Biochemist: What surface does this 71-residue minibinder cover on its target, a DUF5655 domain-containing protein from Bacillaceae?

The target sequence is: MNEIFSQYRFKPTKETTKATEYEHIISRDIIYTQNTKGINIVLHPDTAESLRLVQKSGGPVHSTALSAYPKRLNGGKTPIHYGYSFKFQSEEELDQFLKWLDDLFCCR

The starting binder is: SLEEKERRLEREIRELTVEFEGLEAQLGEAKASGASPGEVARLRRAAKAAYKELLAVKGDLYVVQQDMANQ

Co-folded model of the target and the binder:
Amino acid sequence: MNEIFSQYRFKPTKETTKATEYEHIISRDIIYTQNTKGINIVLHPDTAESLRLVQKSGGPVHSTALSAYPKRLNGGKTPIHYGYSFKFQSEEELDQFLKWLDDLFCCR
Amino acid sequence: SLEEKERRLEREIRELTVEFEGLEAQLGEAKASGASPGEVARLRRAAKAAYKELLAVKGDLYVVQQDMANQ
């Protein structure tokens, strides 16, 4: 898992029981993987919105593990960190997505 | 067709990239030559708007390319 991320210049910066945080070494953009079934990426809300990917996502995810992301209310009275989840059917799909993100982030 | 959409979006990305890079160059020259704060602010806003549109079109292309792969 970390090897495919490092290939596209994402370094792990924090690991919790719920998620792994990766930072792009050029742009300093943060993405996450959640420790759930399947291959997934959680994107920053601003990134997902700017790329028009919100409607193509699996929806918002709220988690204290997304500590670098902004907070938003999720039915309770206390805001919780959130992002938008994307799932992949294979490591090849993940590879294509990370390559695309790397190209995008290096040109910011 | 999806192929037509892909080609149109690729063209738009090339055009927006040139526009954005041109605005960034103008902004850099304005700062280096000591242009007024108003002119610098105008160029910064224009560059930001071009970049926002560039990101949006890149996202649209990614979606089209995923749809083509799933045909």

Structural biologist: A largely helical patch that mixes hydrophobic and positively charged side chains. All the structures and binding effects we discuss are computed predictions, not experimental observations.

The binder's second helix lies across this patch. Its Leu55 rests against target Leu51, its Lys58 against Leu104, and its Tyr62 against Phe97 and Trp100. Binder Ala56 forms a backbone-to-backbone hydrogen bond with target Ser50. Among the target's basic residues, Arg52 touches Ala56 and forms a salt bridge with binder Asp60, Lys56 meets binder Val63, and Arg108 meets binder Tyr51.

Biochemist: Each round is compared with the incumbent, the best design so far. How does the first, R44E+K48D, fare?

Structural biologist: The pair is predicted to boost binding and gives a new incumbent. Neither position, both in the second helix, holds a lasting target contact before or after. Replacing two positive charges with negative ones may suit this basic patch at a distance, but neither mutation can be credited alone.

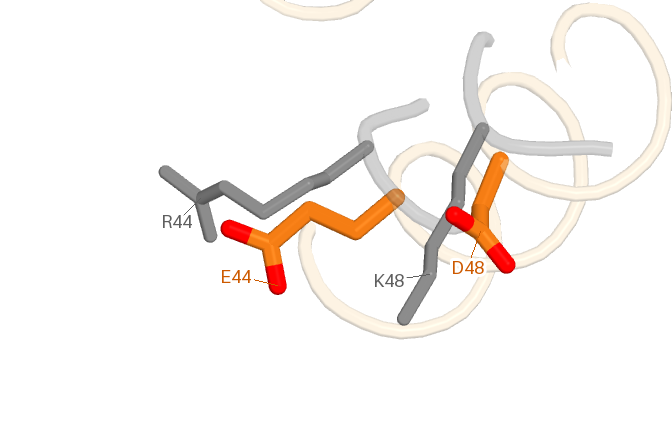
R44E+K48D, with old side chains in gray and new ones in orange; target residues, blue in these close-ups, are too distant to appear here. Throughout, dashed lines are the polar contacts of just the one model drawn; some don't hold up in repeat predictions, and the text doesn't count them.

Biochemist: What about E21R, in the first helix?

Structural biologist: Predicted binding is essentially unchanged, so the incumbent stays. Glu21 has no regular partner on the target, whereas the arginine hydrogen-bonds to the backbone of target Cys107. Perhaps the cost of immobilizing a long, well-hydrated side chain cancels the gain.

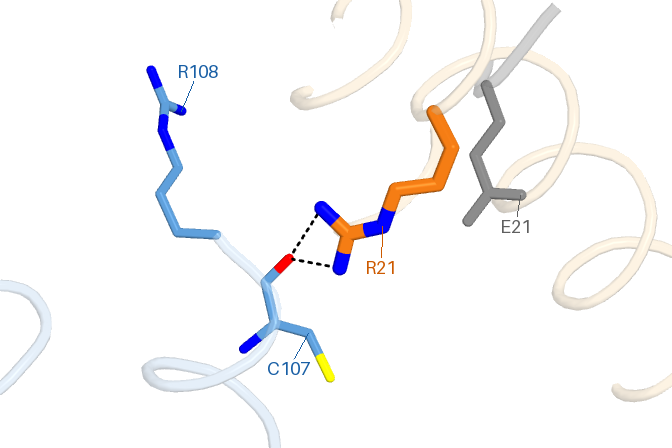
E21R with target Cys107 and Arg108.

Biochemist: And Y51R, in the second helix?

Structural biologist: It is disfavored by the calculation and dropped. In this incumbent, Tyr51 only grazes target Arg108, and arginine loses even that. Placing one positive charge near another is a plausible cause.

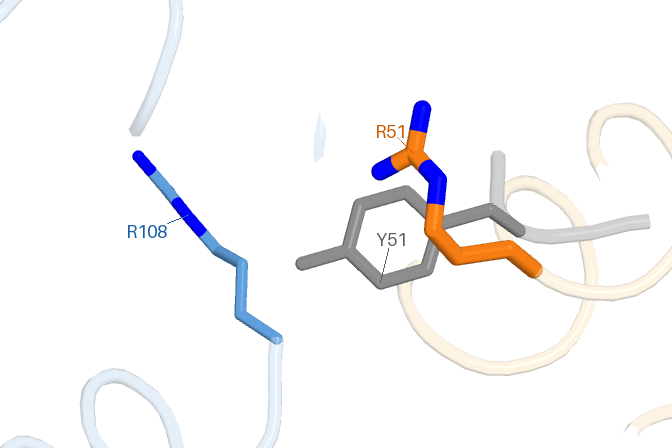
Y51R with target Arg108.

Biochemist: What does Y51Q do at the same position?

Structural biologist: The calculation is indifferent, and tyrosine stays. Glutamine brushes target Arg108 much as the ring does. With so light a contact, a neutral polar side chain seems an adequate substitute.

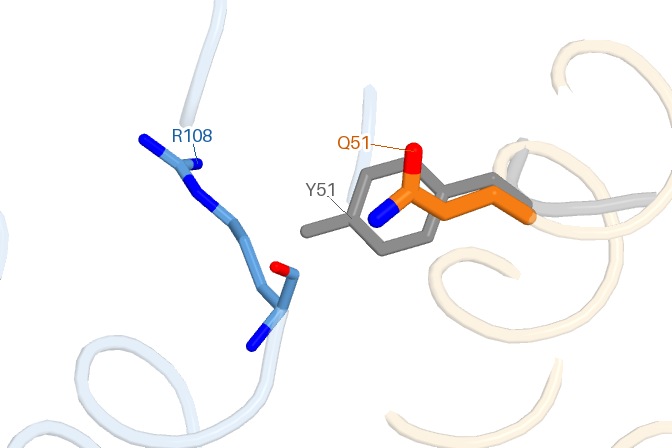
Y51Q with target Arg108.

Biochemist: Farther along that helix, how does Y62L turn out?

Structural biologist: It is predicted to diminish binding sharply and is discarded. Tyr62 nestles against target Phe97 and Trp100, but with leucine the binder cannot be placed reliably. Hydrophobicity alone appears insufficient here, probably because leucine lacks the reach and flat face that tyrosine offers these aromatic neighbors.

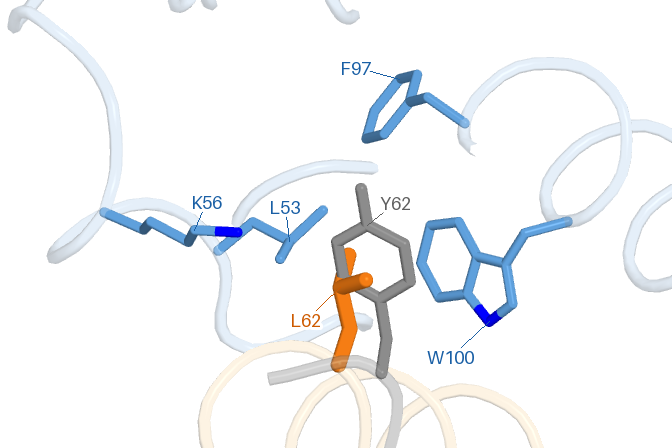
Y62L with target Leu53, Lys56, Phe97 and Trp100.

Biochemist: What comes of E53I, also in the second helix?

Structural biologist: Predicted binding stays level, so the mutation is not kept. Glu53 has a glancing contact with target Arg52, while isoleucine makes no lasting contact. Elsewhere, binder Phe20 settles against target Arg108. These changes may offset each other, or both may be minor.

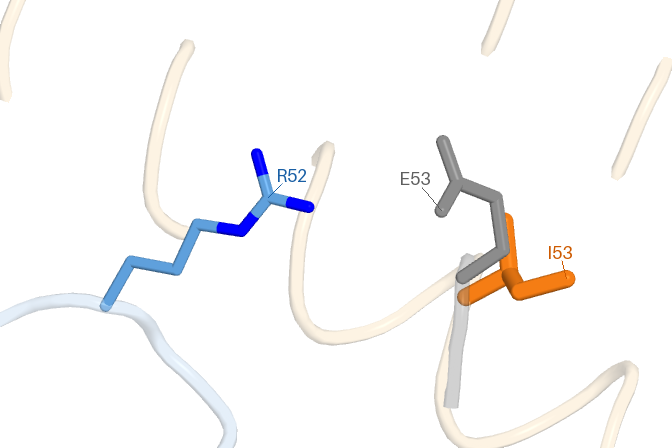
E53I with target Arg52.

Biochemist: And G59N, in the same helix?

Structural biologist: The calculation strongly disfavors it, and glycine stays. Gly59 sits just within reach of target Leu51 and Trp100, and the asparagine variant has no dependable bound arrangement. Having no side chain probably lets the helix approach closely, whereas asparagine would push a polar amide into a tight hydrophobic space.

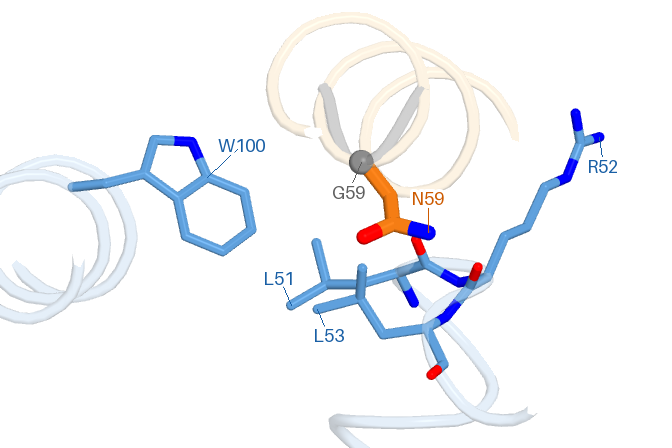
G59N overlaid on the earlier design's pose, with target Leu51, Arg52, Leu53 and Trp100.

Biochemist: One helical turn back, what does L55I do?

Structural biologist: It is predicted to diminish binding, so leucine remains. Both side chains lie against target Ser50 and Leu51, so the contacts do not explain the loss. Isoleucine branches closer to the backbone, which may suit the helix or the local fit less well.

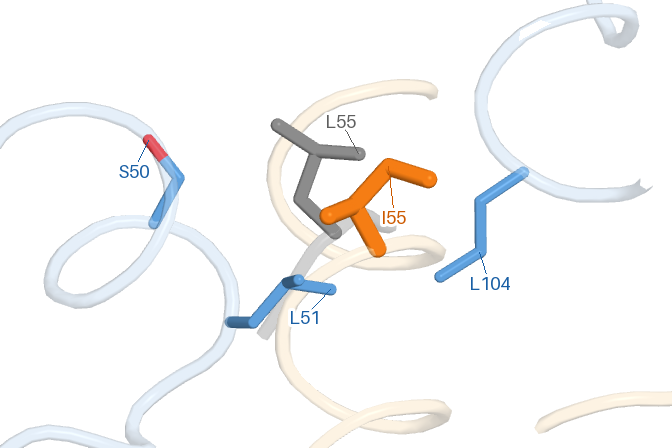
L55I with target Ser50, Leu51 and Leu104.

Biochemist: How about L23K, in the first helix?

Structural biologist: It is favored by the calculation and joins R44E+K48D in the incumbent. Neither leucine nor lysine engages the target consistently, so the contacts offer no explanation. An indirect effect on how the binder's helices sit together is possible.

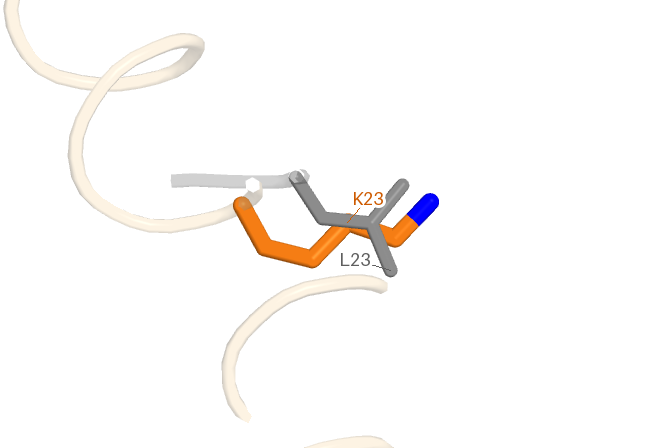
L23K, with no target residue near enough to draw.

Biochemist: And nearby, A25G?

Structural biologist: It makes no appreciable difference to predicted binding, and alanine stays. This first-helix position has no persistent target contact with either residue. Glycine usually makes a helix less stable, but no such cost is evident here.

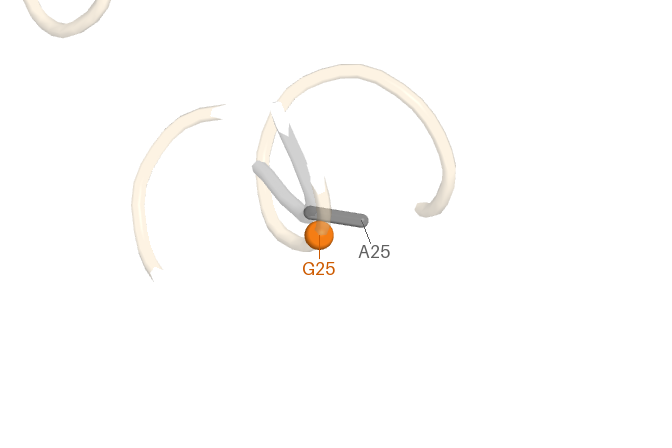
A25G, with no target residue within drawing range.

Biochemist: Back in the second helix, what happens with G59L?

Structural biologist: It is predicted to diminish binding greatly and is set aside. Gly59 lightly touches target Leu51, Leu53 and Trp100, while leucine leaves the binder's placement uncertain. Since a hydrophobic replacement fares as poorly as the polar asparagine, lack of room is the likelier problem.

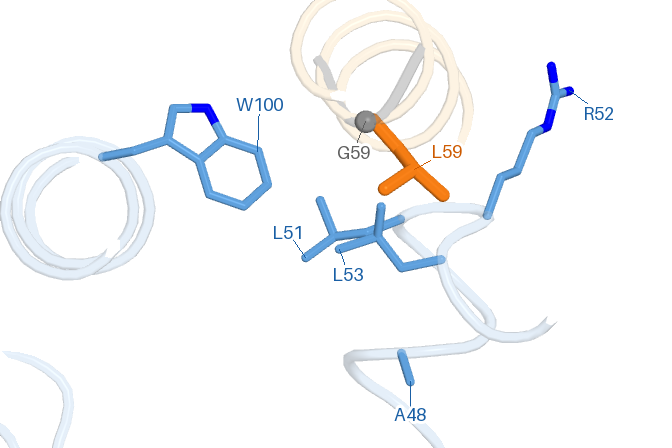
G59L overlaid on the earlier design's pose, with target Ala48, Leu51, Arg52, Leu53 and Trp100.

Biochemist: What about L55V+G59A?

Structural biologist: The pair is heavily disfavored by the calculation, so the incumbent stands. Beforehand, binder Leu55 fits against target Ser50, Leu51 and Leu104, and binder Gly59 skims target Leu51, Leu53 and Trp100. Afterward, no trustworthy complex emerges. Valine may fall short of leucine's partners, and even alanine's methyl group may crowd position 59, but this round cannot separate the two.

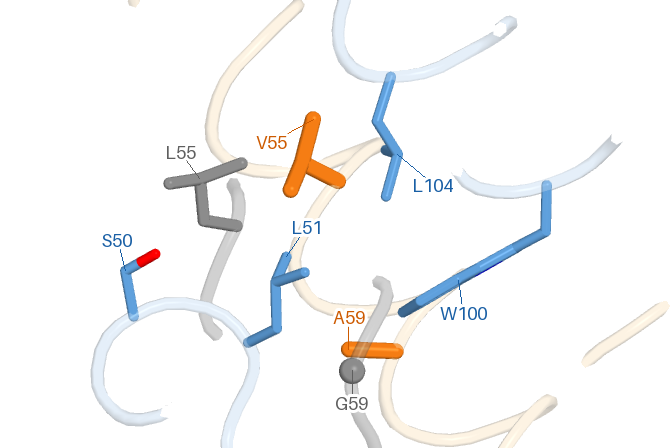
L55V+G59A with target Ser50, Leu51, Trp100 and Leu104.

Biochemist: How does Y51R fare on the incumbent that carries L23K?

Structural biologist: Here it is predicted to diminish binding severely, and it is again rejected. Tyr51 now leans more fully on target Arg108, and with arginine no convincing bound arrangement is found. Charge repulsion remains a reasonable explanation, with a more substantial contact to lose this time.

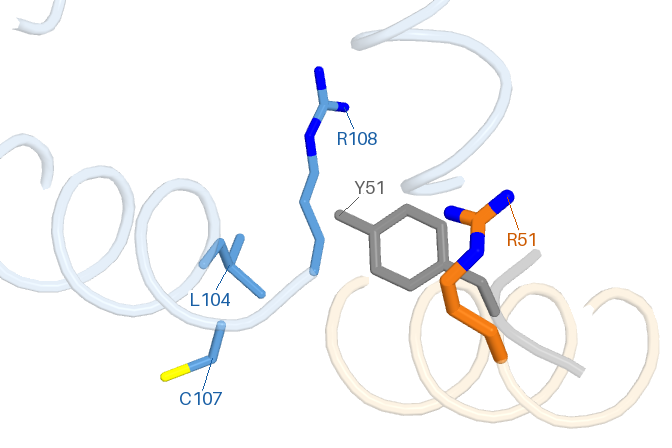
Y51R with target Leu104, Cys107 and Arg108.

Biochemist: And Y51Q on this same incumbent?

Structural biologist: This time it is disfavored by the calculation, so tyrosine stays. Glutamine manages only a faint touch on target Arg108, where the ring now sits firmly. A mutation that is neutral in one background can apparently become costly once the original residue contributes more.

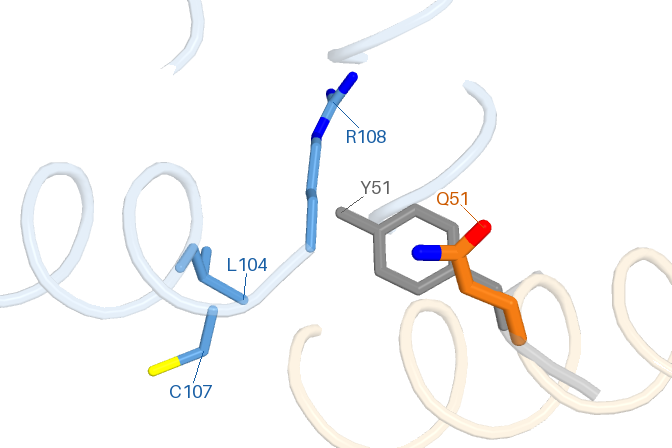
Y51Q with target Leu104, Cys107 and Arg108.

Biochemist: Staying in the second helix, how does K58L turn out?

Structural biologist: The calculation strongly disfavors it, and lysine stays. Binder Lys58 lies along target Leu104, yet the leucine variant cannot be positioned with confidence. Lysine's slender, flexible chain may fit where a branched one cannot, or its charge may matter in ways the contacts do not reveal.

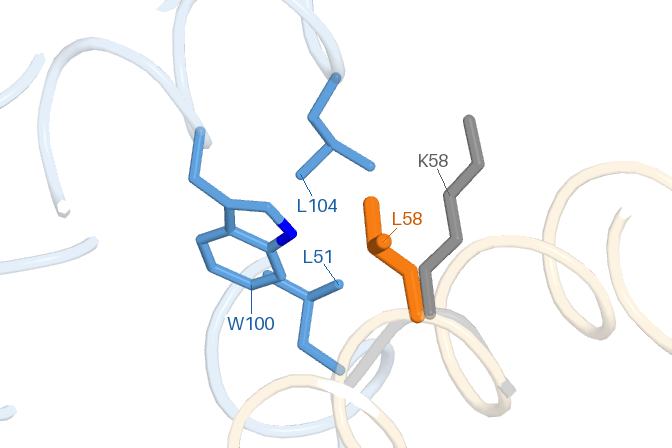
K58L overlaid on the earlier design's pose, with target Leu51, Trp100 and Leu104.

Biochemist: What does Y51W do?

Structural biologist: It is predicted to boost binding and is carried forward. Tryptophan keeps tyrosine's contact with target Arg108 and extends to target Cys107. Its larger ring plausibly covers more surface while offering an electron-rich face to the positive arginine.

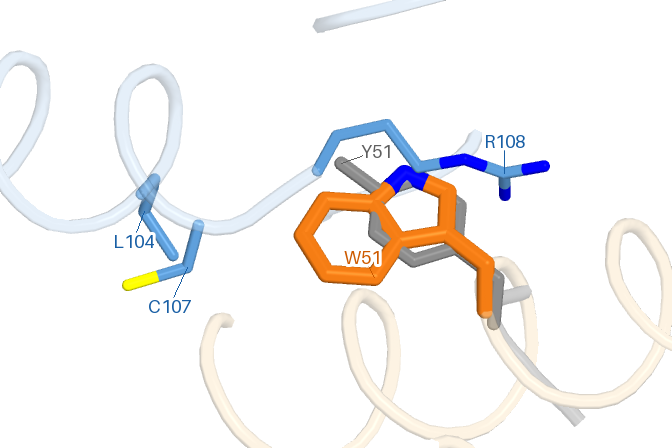
Y51W with target Leu104, Cys107 and Arg108.

Biochemist: Which design is best overall?

Structural biologist: The one carrying L23K+R44E+K48D+Y51W, which the calculation greatly favors over the start.

Its sequence is: SLEEKERRLEREIRELTVEFEGKEAQLGEAKASGASPGEVARLERAADAAWKELLAVKGDLYVVQQDMANQ

Its interface is confidently predicted and retains the starting contacts of binder Leu55, Ala56, Lys58, Asp60, Tyr62 and Val63. Target Arg108 now meets binder Phe20 and Trp51 and forms a salt bridge with binder Asp48, while binder Asp67 pairs with target Lys56.

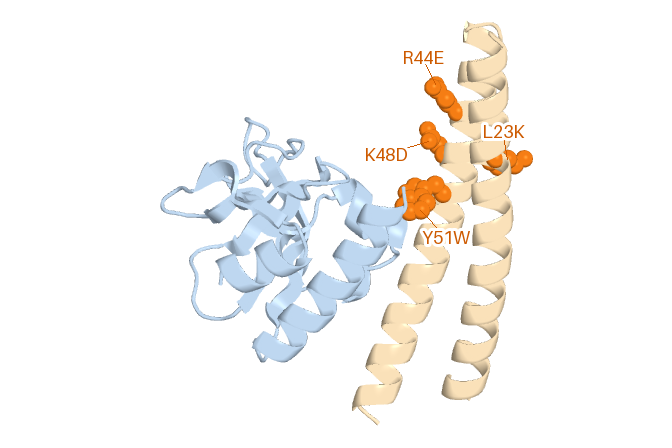
The whole final complex, with the target in pale blue, the binder in pale orange and side chains that differ from the start as orange spheres.

Biochemist: What does this target want from a binder?

Structural biologist: The predictions favor a helix lying close against the hydrophobic patch, with glycine at binder position 59, leucine at 55, lysine at 58 and tyrosine at 62. At 51 they prefer a broad aromatic ring, with tryptophan the best of those tried. Acidic side chains at 48, 60 and 67 complement target Arg108, Arg52 and Lys56 in the model, though none is tested alone.

They argue against a positive charge at 51, added bulk at 59, branching near the backbone at 55, and leucine at 58 or 62. On this surface, shape appears to count for more than added hydrophobicity.